The target is the TR mART core domain of mouse ecto-ADP-ribosyltransferase 3.

Target sequence: ALLRMVWDNAEIQWEARKAQLFLPRNFKDTYGIALTAYVNEAQEQTSFYHTFSSAVKMAGLSRRRYIYNFPFKAFHFYLVRALQLLRRPCEKSYKTVVYSTSPDISFTFGEQNQARLGNFTLAYSAKPETADNQRVLTIQTCFGVAVGKFLNKEDDSVVLIPLSEVFQVSRKGTSNDLVLQSINSTC

Starting binder: MDKFDREFAKDIIIYLFGKKSKKELKELAKKRKAYKKKGSKKQAKVVEKYIKDLNDEELEKELDKLSDEDLFDLAVEVMEEFPDDDFFKELEQ

The two are predicted to dock like this:
Amino acid sequence: ALLRMVWDNAEIQWEARKAQLFLPRNFKDTYGIALTAYVNEAQEQTSFYHTFSSAVKMAGLSRRRYIYNFPFKAFHFYLVRALQLLRRPCEKSYKTVVYSTSPDISFTFGEQNQARLGNFTLAYSAKPETADNQRVLTIQTCFGVAVGKFLNKEDDSVVLIPLSEVFQVSRKGTSNDLVLQSINSTC
Amino acid sequence: MDKFDREFAKDIIIYLFGKKSKKELKELAKKRKAYKKKGSKKQAKVVEKYIKDLNDEELEKELDKLSDEDLFDLAVEVMEEFPDDDFFKELEQ
């Protein structure tokens, strides 16, 4: 029920906007709908966004959880497919610098100080004004996808970073600010 | 079955088939032939046709011939049989 409402609203927005977009070959409407739904729900920090994000973390505990106990398989699949198809090819990939101040960003740390973000993460090309106690992540991303045209209030500065990207994490000086540098040189 | 769920089952099968080698697909077909559940032979035939020379559009047409039950069973089997797909690795801790 919750996903159906979010999906139906996103479909309306997608249908209204898709003709204005330059889309790759084989880009399906379901990919556009899922991406539209996710970026707008994430920007607004809706209950759907939090429910989906929690479910994704639970599904990541095992493939059996994903197959048998994850209620958002289709939505997740279409979101991943959208990001894969909208990502620039490896030969044309650029590392871009984006910024995030979201307090809900978490990390999954692997070996050798390498990390993945715990959520599909919205980040912004404009450096934010910082407030005391607000952590700023400076992210050099290879796999980030410009998604500003999918937002209801379009914002060309917005980039969505997929879960698959792996980063080297370091501190910026003495602050709590972090620098994430993509280790993906060849995509 | 929900039309949305059926479309997803087709889409994930097509995606995963496209990422796997002929050897991996032959093993899936062999497993589906050996499995003694109603419909598993139809599932194996779909896999075997794809190995020969089907493209994604022709695969979709073959998947459309499957019942909801047979289609979902194949989707689950494909997700179980292809454990190292990069798609699933995005979710690992």

All structures and binding changes described here come from computational prediction, and none has been measured experimentally.

## Design 1: F88M and E90L

In the starting binder, our first template, F88 lies against target R63 and Y66, while E90 hydrogen-bonds to target S164. With both replaced, predicted binding is reduced. M88 keeps only Y66, and L90 touches target R116 and L163 but has no side-chain hydrogen bond to offer. Either loss could be responsible.

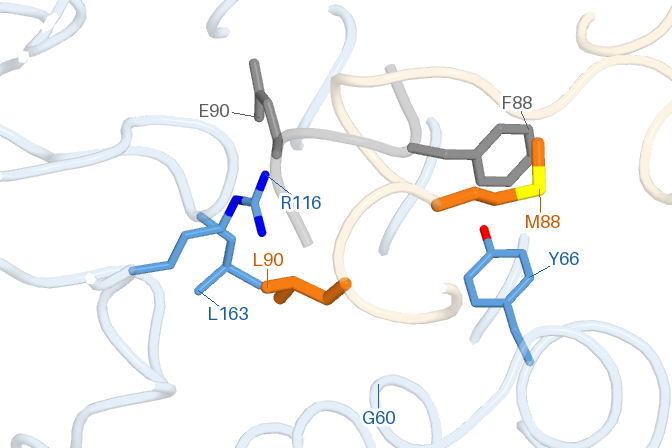
E90L and F88M near target G60, Y66, R116 and L163, with the old binder overlaid on the new pose (old side chains gray, new ones orange, target blue). Dashes in these pictures mark polar contacts in a single prediction; the text goes by what most predictions agree on, which may be fewer bonds.

## Design 2: V76L and F87V

Binder V76 touches target I67 and Y68, and F87 sits among target Y66, H76, F77 and V80. The pair is predicted to be tolerated, and the template stays. L76 only grazes its neighbors and V87 retains just F77. New contacts from binder E90 to target F120 and P162 may compensate.

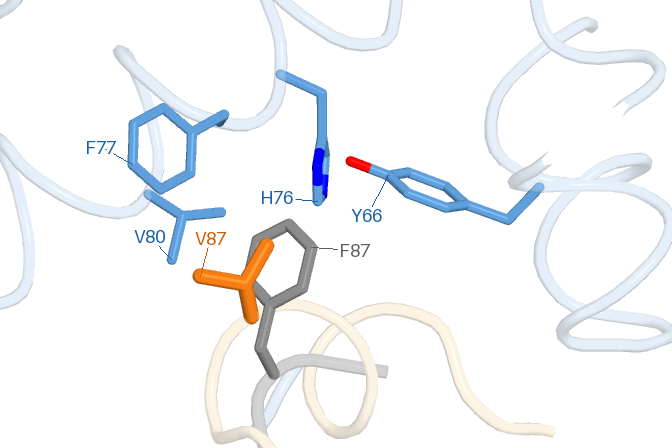
F87V with target Y66, H76, F77 and V80.

## Design 3: E7K and E92F

Binder E7, in helix 1, skims target Y78, while E92, in the C-terminal loop, hardly reaches target G60 and R116. Predicted binding is slightly improved, making this the template. K7 meets target T30, and F92 settles against target G60, S62, R63 and Y66. Burying an aromatic ring there plausibly helps, though K7 may contribute too.

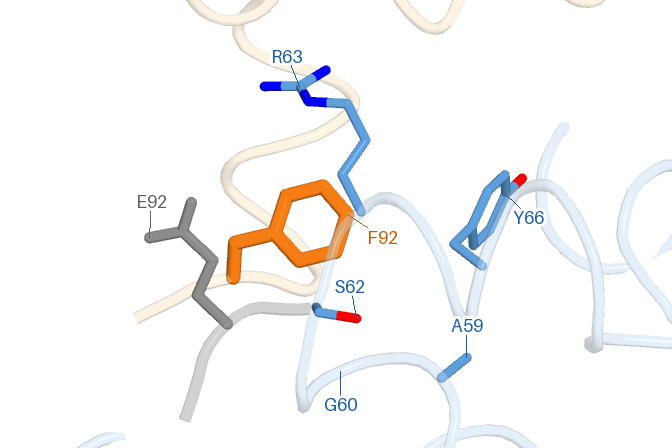
E92F with target A59, G60, S62, R63 and Y66.

## Design 4: D5E and E58K

Neither binder D5 in helix 1 nor E58 in helix 4 makes lasting contact with the target. The replacements are predicted to be advantageous, and both carry forward. The new residues make no lasting contact either, so the interface does not explain the gain.

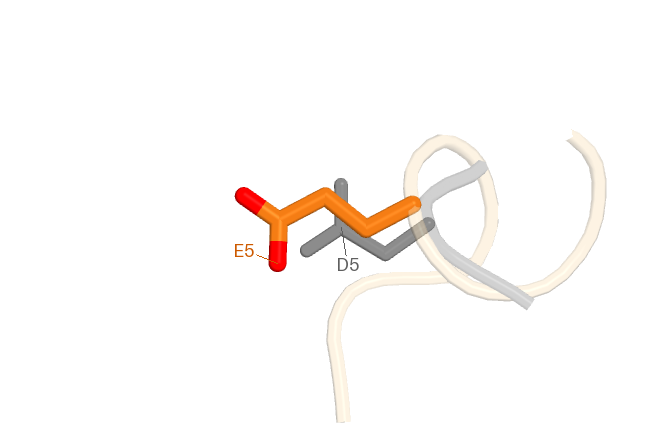
D5E, with no target residue close enough to draw.

## Design 5: K7S and E80V

Binder K7 rests on target T30, and E80 in helix 5 hydrogen-bonds to target Y68. Here predicted binding is reduced. S7 only brushes target Y78, and V80 gives up Y68 while its backbone bonds to target R63. The shorter side chains may cover too little surface, but their effects cannot be separated.

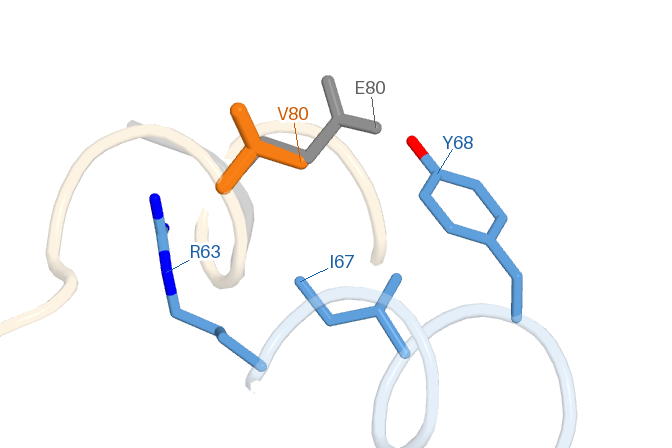
E80V with target R63, I67 and Y68.

## Design 6: Y15Q and Q93W

Binder Y15 in helix 1 lies across target F77 and R81, while the terminal Q93 just grazes target R116. This combination is predicted to be damaging. Q15 still touches F77 and hydrogen-bonds to R81, and W93 spreads over a target patch including T108, F109 and R116. Perhaps that added surface cannot repay the loss of the tyrosine ring.

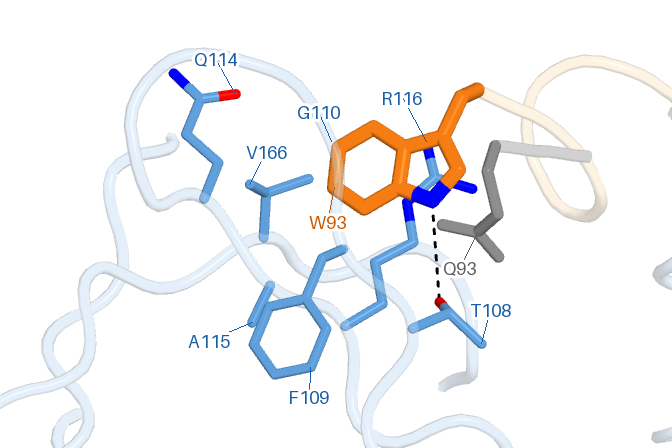
Q93W with target T108, F109, R116 and their neighbors.

## Design 7: Y15N and E90F

Binder Y15 contacts target F77 and R81, while E90 hydrogen-bonds to target S164 and forms a salt bridge with target R87. Predicted binding is greatly reduced. N15 keeps the same neighbors with a smaller side chain, and F90 touches target R116, L163 and S164 without the glutamate's polar bonds. Both changes could cost something.

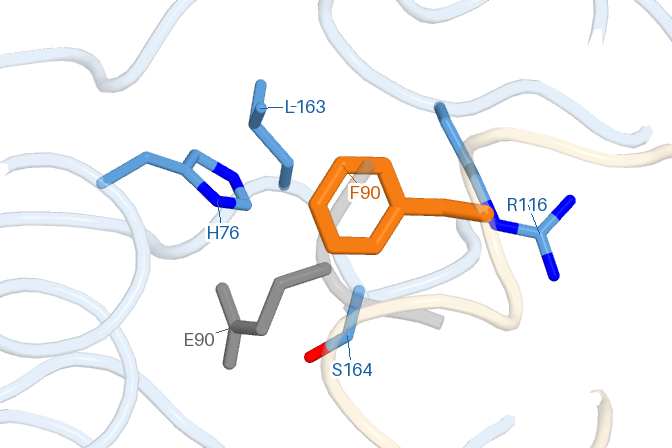
E90F with target H76, R116, L163 and S164, the old binder overlaid on the new pose.

## Design 8: F8D and P83W

Binder F8 in helix 1 covers target K73, A74 and F77, and loop residue P83 touches target R63. Predicted binding is probably reduced. D8 contacts A74 and hydrogen-bonds to target Y78, while W83 adds target Y66 and I67. Partly burying a charge or losing proline's rigidity might be unfavorable.

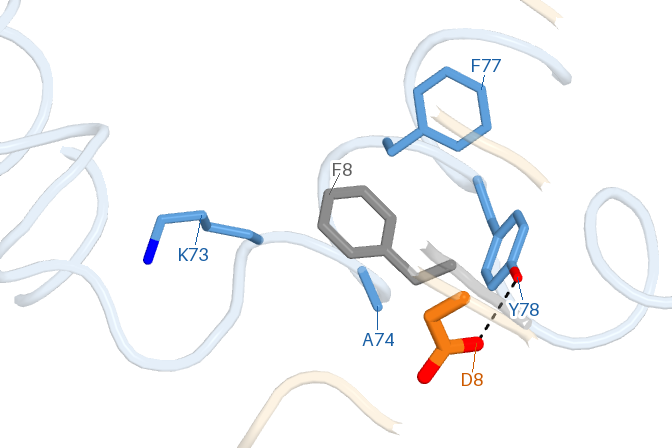
F8D with target K73, A74, F77 and Y78.

## Design 9: F4L and L91H

Binder F4 in helix 1 nestles against target W7, A74 and Y78, and L91 in helix 6 against target Y66 and H76. Predicted binding is essentially unchanged, so neither replacement is kept. L4 loses Y78, whereas H91 retains its neighbors and hydrogen-bonds to target H76 and the A59 backbone. Both may be neutral, or they may cancel.

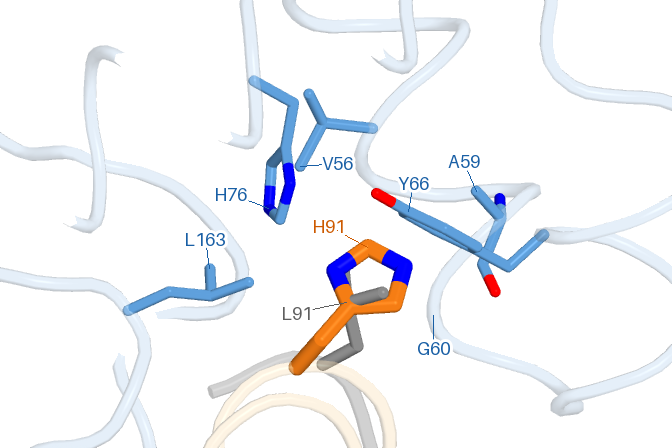
L91H with target A59, G60, Y66, H76 and their neighbors.

## Design 10: F8G and M79F

Binder F8 sits on target K73, A74 and F77, while M79 in helix 5 touches only target I67. Predicted binding is improved, and this becomes the template. G8 makes little contact, but F79 reaches target Y66, I67 and K73, with a backbone hydrogen bond to target R63. Binder I12 also picks up K73. The new ring may take over some of the old ring's role, although neither replacement is tested alone.

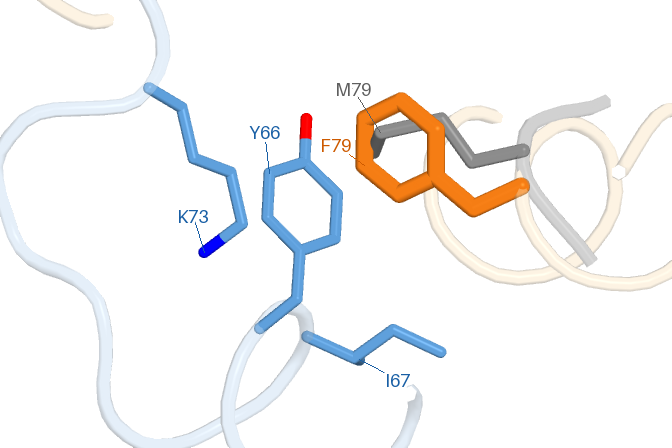
M79F with target Y66, I67 and K73.

## Design 11: D11L and F92Y

Binder D11 in helix 1 hydrogen-bonds to target Y78, and F92 fits against target G60, S62, R63 and Y66. The pair is predicted to be severely damaging. L11 touches target A74, F77 and Y78 without that bond, while Y92 hydrogen-bonds to R63 but leaves S62 and Y66. The cause could be the missing carboxylate, a poorly accommodated hydroxyl, or both.

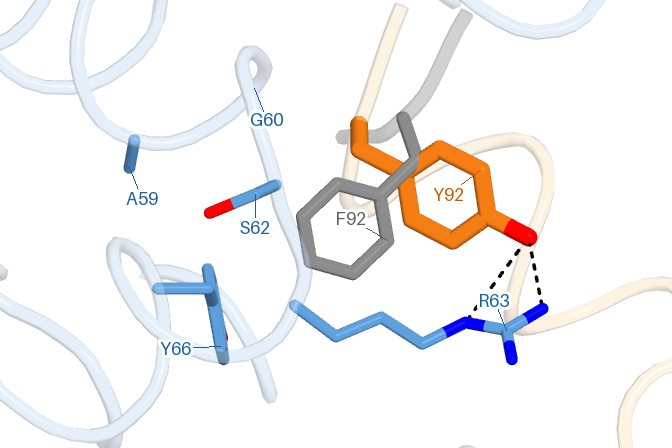
F92Y with target A59, G60, S62, R63 and Y66.

## Design 12: F4I and D86Q

Binder F4 now contacts target L3, W7, A74 and Y78, while D86 in helix 6 skims target Q84. These replacements are predicted to be tolerated but are not carried forward. I4 keeps only W7, and Q86 has no stable partner. A smaller hydrophobic residue seems sufficient at position 4.

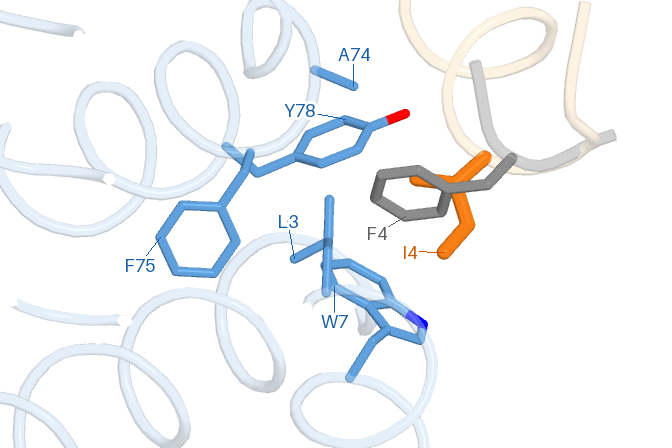
F4I with target L3, W7, A74, F75 and Y78.

## Design 13: F4Y and E90S

Binder F4 occupies the patch around target W7. E90 tucks against target V80, F120 and P162, hydrogen-bonding to the target's L163 and S164 backbone and S164 side chain. Replacing both leaves predicted binding reduced. Y4 trades target Y78 for a bond to the target F75 backbone. S90 still touches L163 and S164 but seems too short to bond with them, a plausible source of the decline.

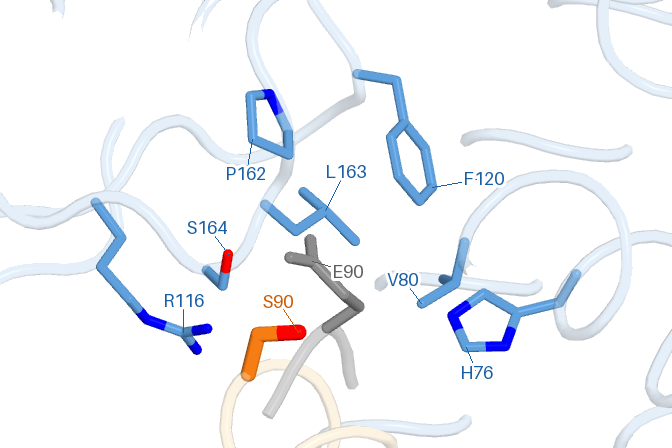
E90S with target V80, F120, P162, L163, S164 and their neighbors.

## Design 14: Y15E and E90I

Binder Y15 leans on target F77 and R81, and E90 bonds to the target loop at L163 and S164. Predicted binding is sharply reduced. E15 forms salt bridges with target K28 and R81, while I90 merely touches target R116 and S164. The new charge pairs apparently cannot offset losing the ring and the loop hydrogen bonds together.

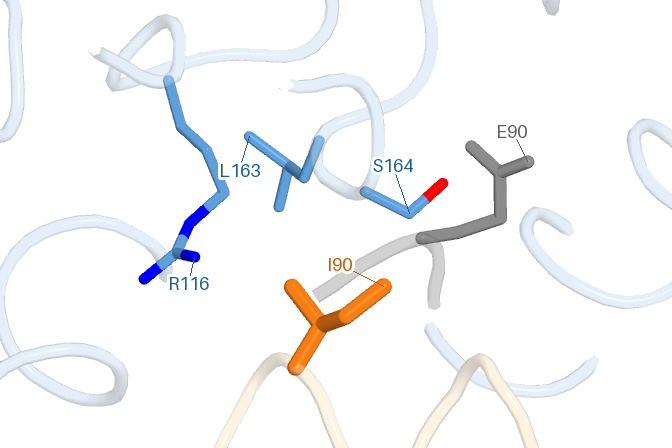
E90I with target R116, L163 and S164, the old binder overlaid on the new pose.

## Design 15: V76E and L91F

Binder V76 touches target I67, and L91 contacts target Y66 and H76. Predicted binding is about unchanged, and the template stands. E76 keeps I67, while F91 lies along target H76, F77, V80 and R81, suggesting some latitude at both positions.

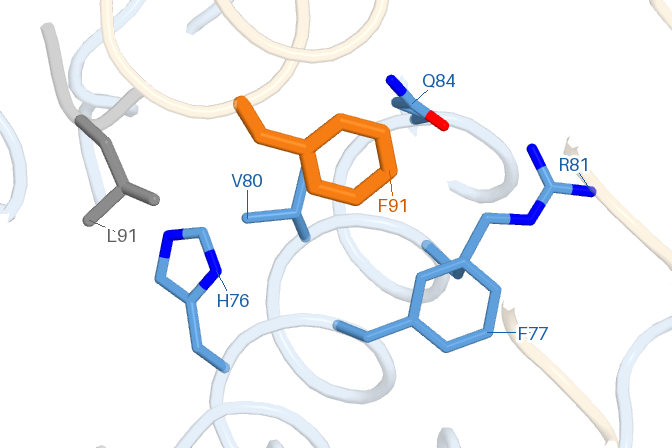
L91F with target H76, F77, V80, R81 and Q84, the old binder overlaid on the new pose.

## What the predictions favor

The best overall is design 10, carrying D5E, E7K, F8G, E58K, M79F and E92F. Its predicted binding is greatly improved over the start, and its interface is modelled with confidence.

Final binder: MDKFERKGAKDIIIYLFGKKSKKELKELAKKRKAYKKKGSKKQAKVVEKYIKDLNDEKLEKELDKLSDEDLFDLAVEVFEEFPDDDFFKELFQ

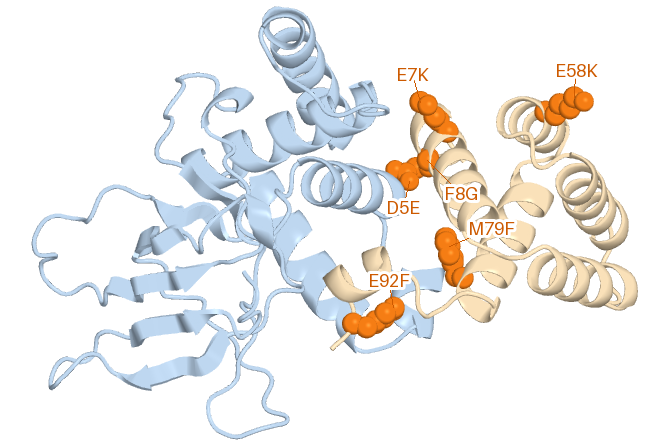
The final complex, with the target pale blue, the binder pale orange and side chains that differ from the start as orange spheres.

The predictions favor phenylalanines at binder positions 79 and 92, both touching target Y66, with glycine accepted at 8 alongside F79. They also favor keeping binder Y15 against target F77 and R81, binder D11 bonded to target Y78, and binder E90 bonded to target L163 and S164. Since replacements come in pairs, each preference is an inference.

Binder positions 4, 76, 87 and 91 look more forgiving: smaller hydrophobic residues pass at 4 and 87, leucine or glutamate at 76, and histidine or phenylalanine at 91. The predictions argue against hydrophobic residues or serine at 90, smaller polar residues at 15, and D11L combined with F92Y, even when these create new contacts.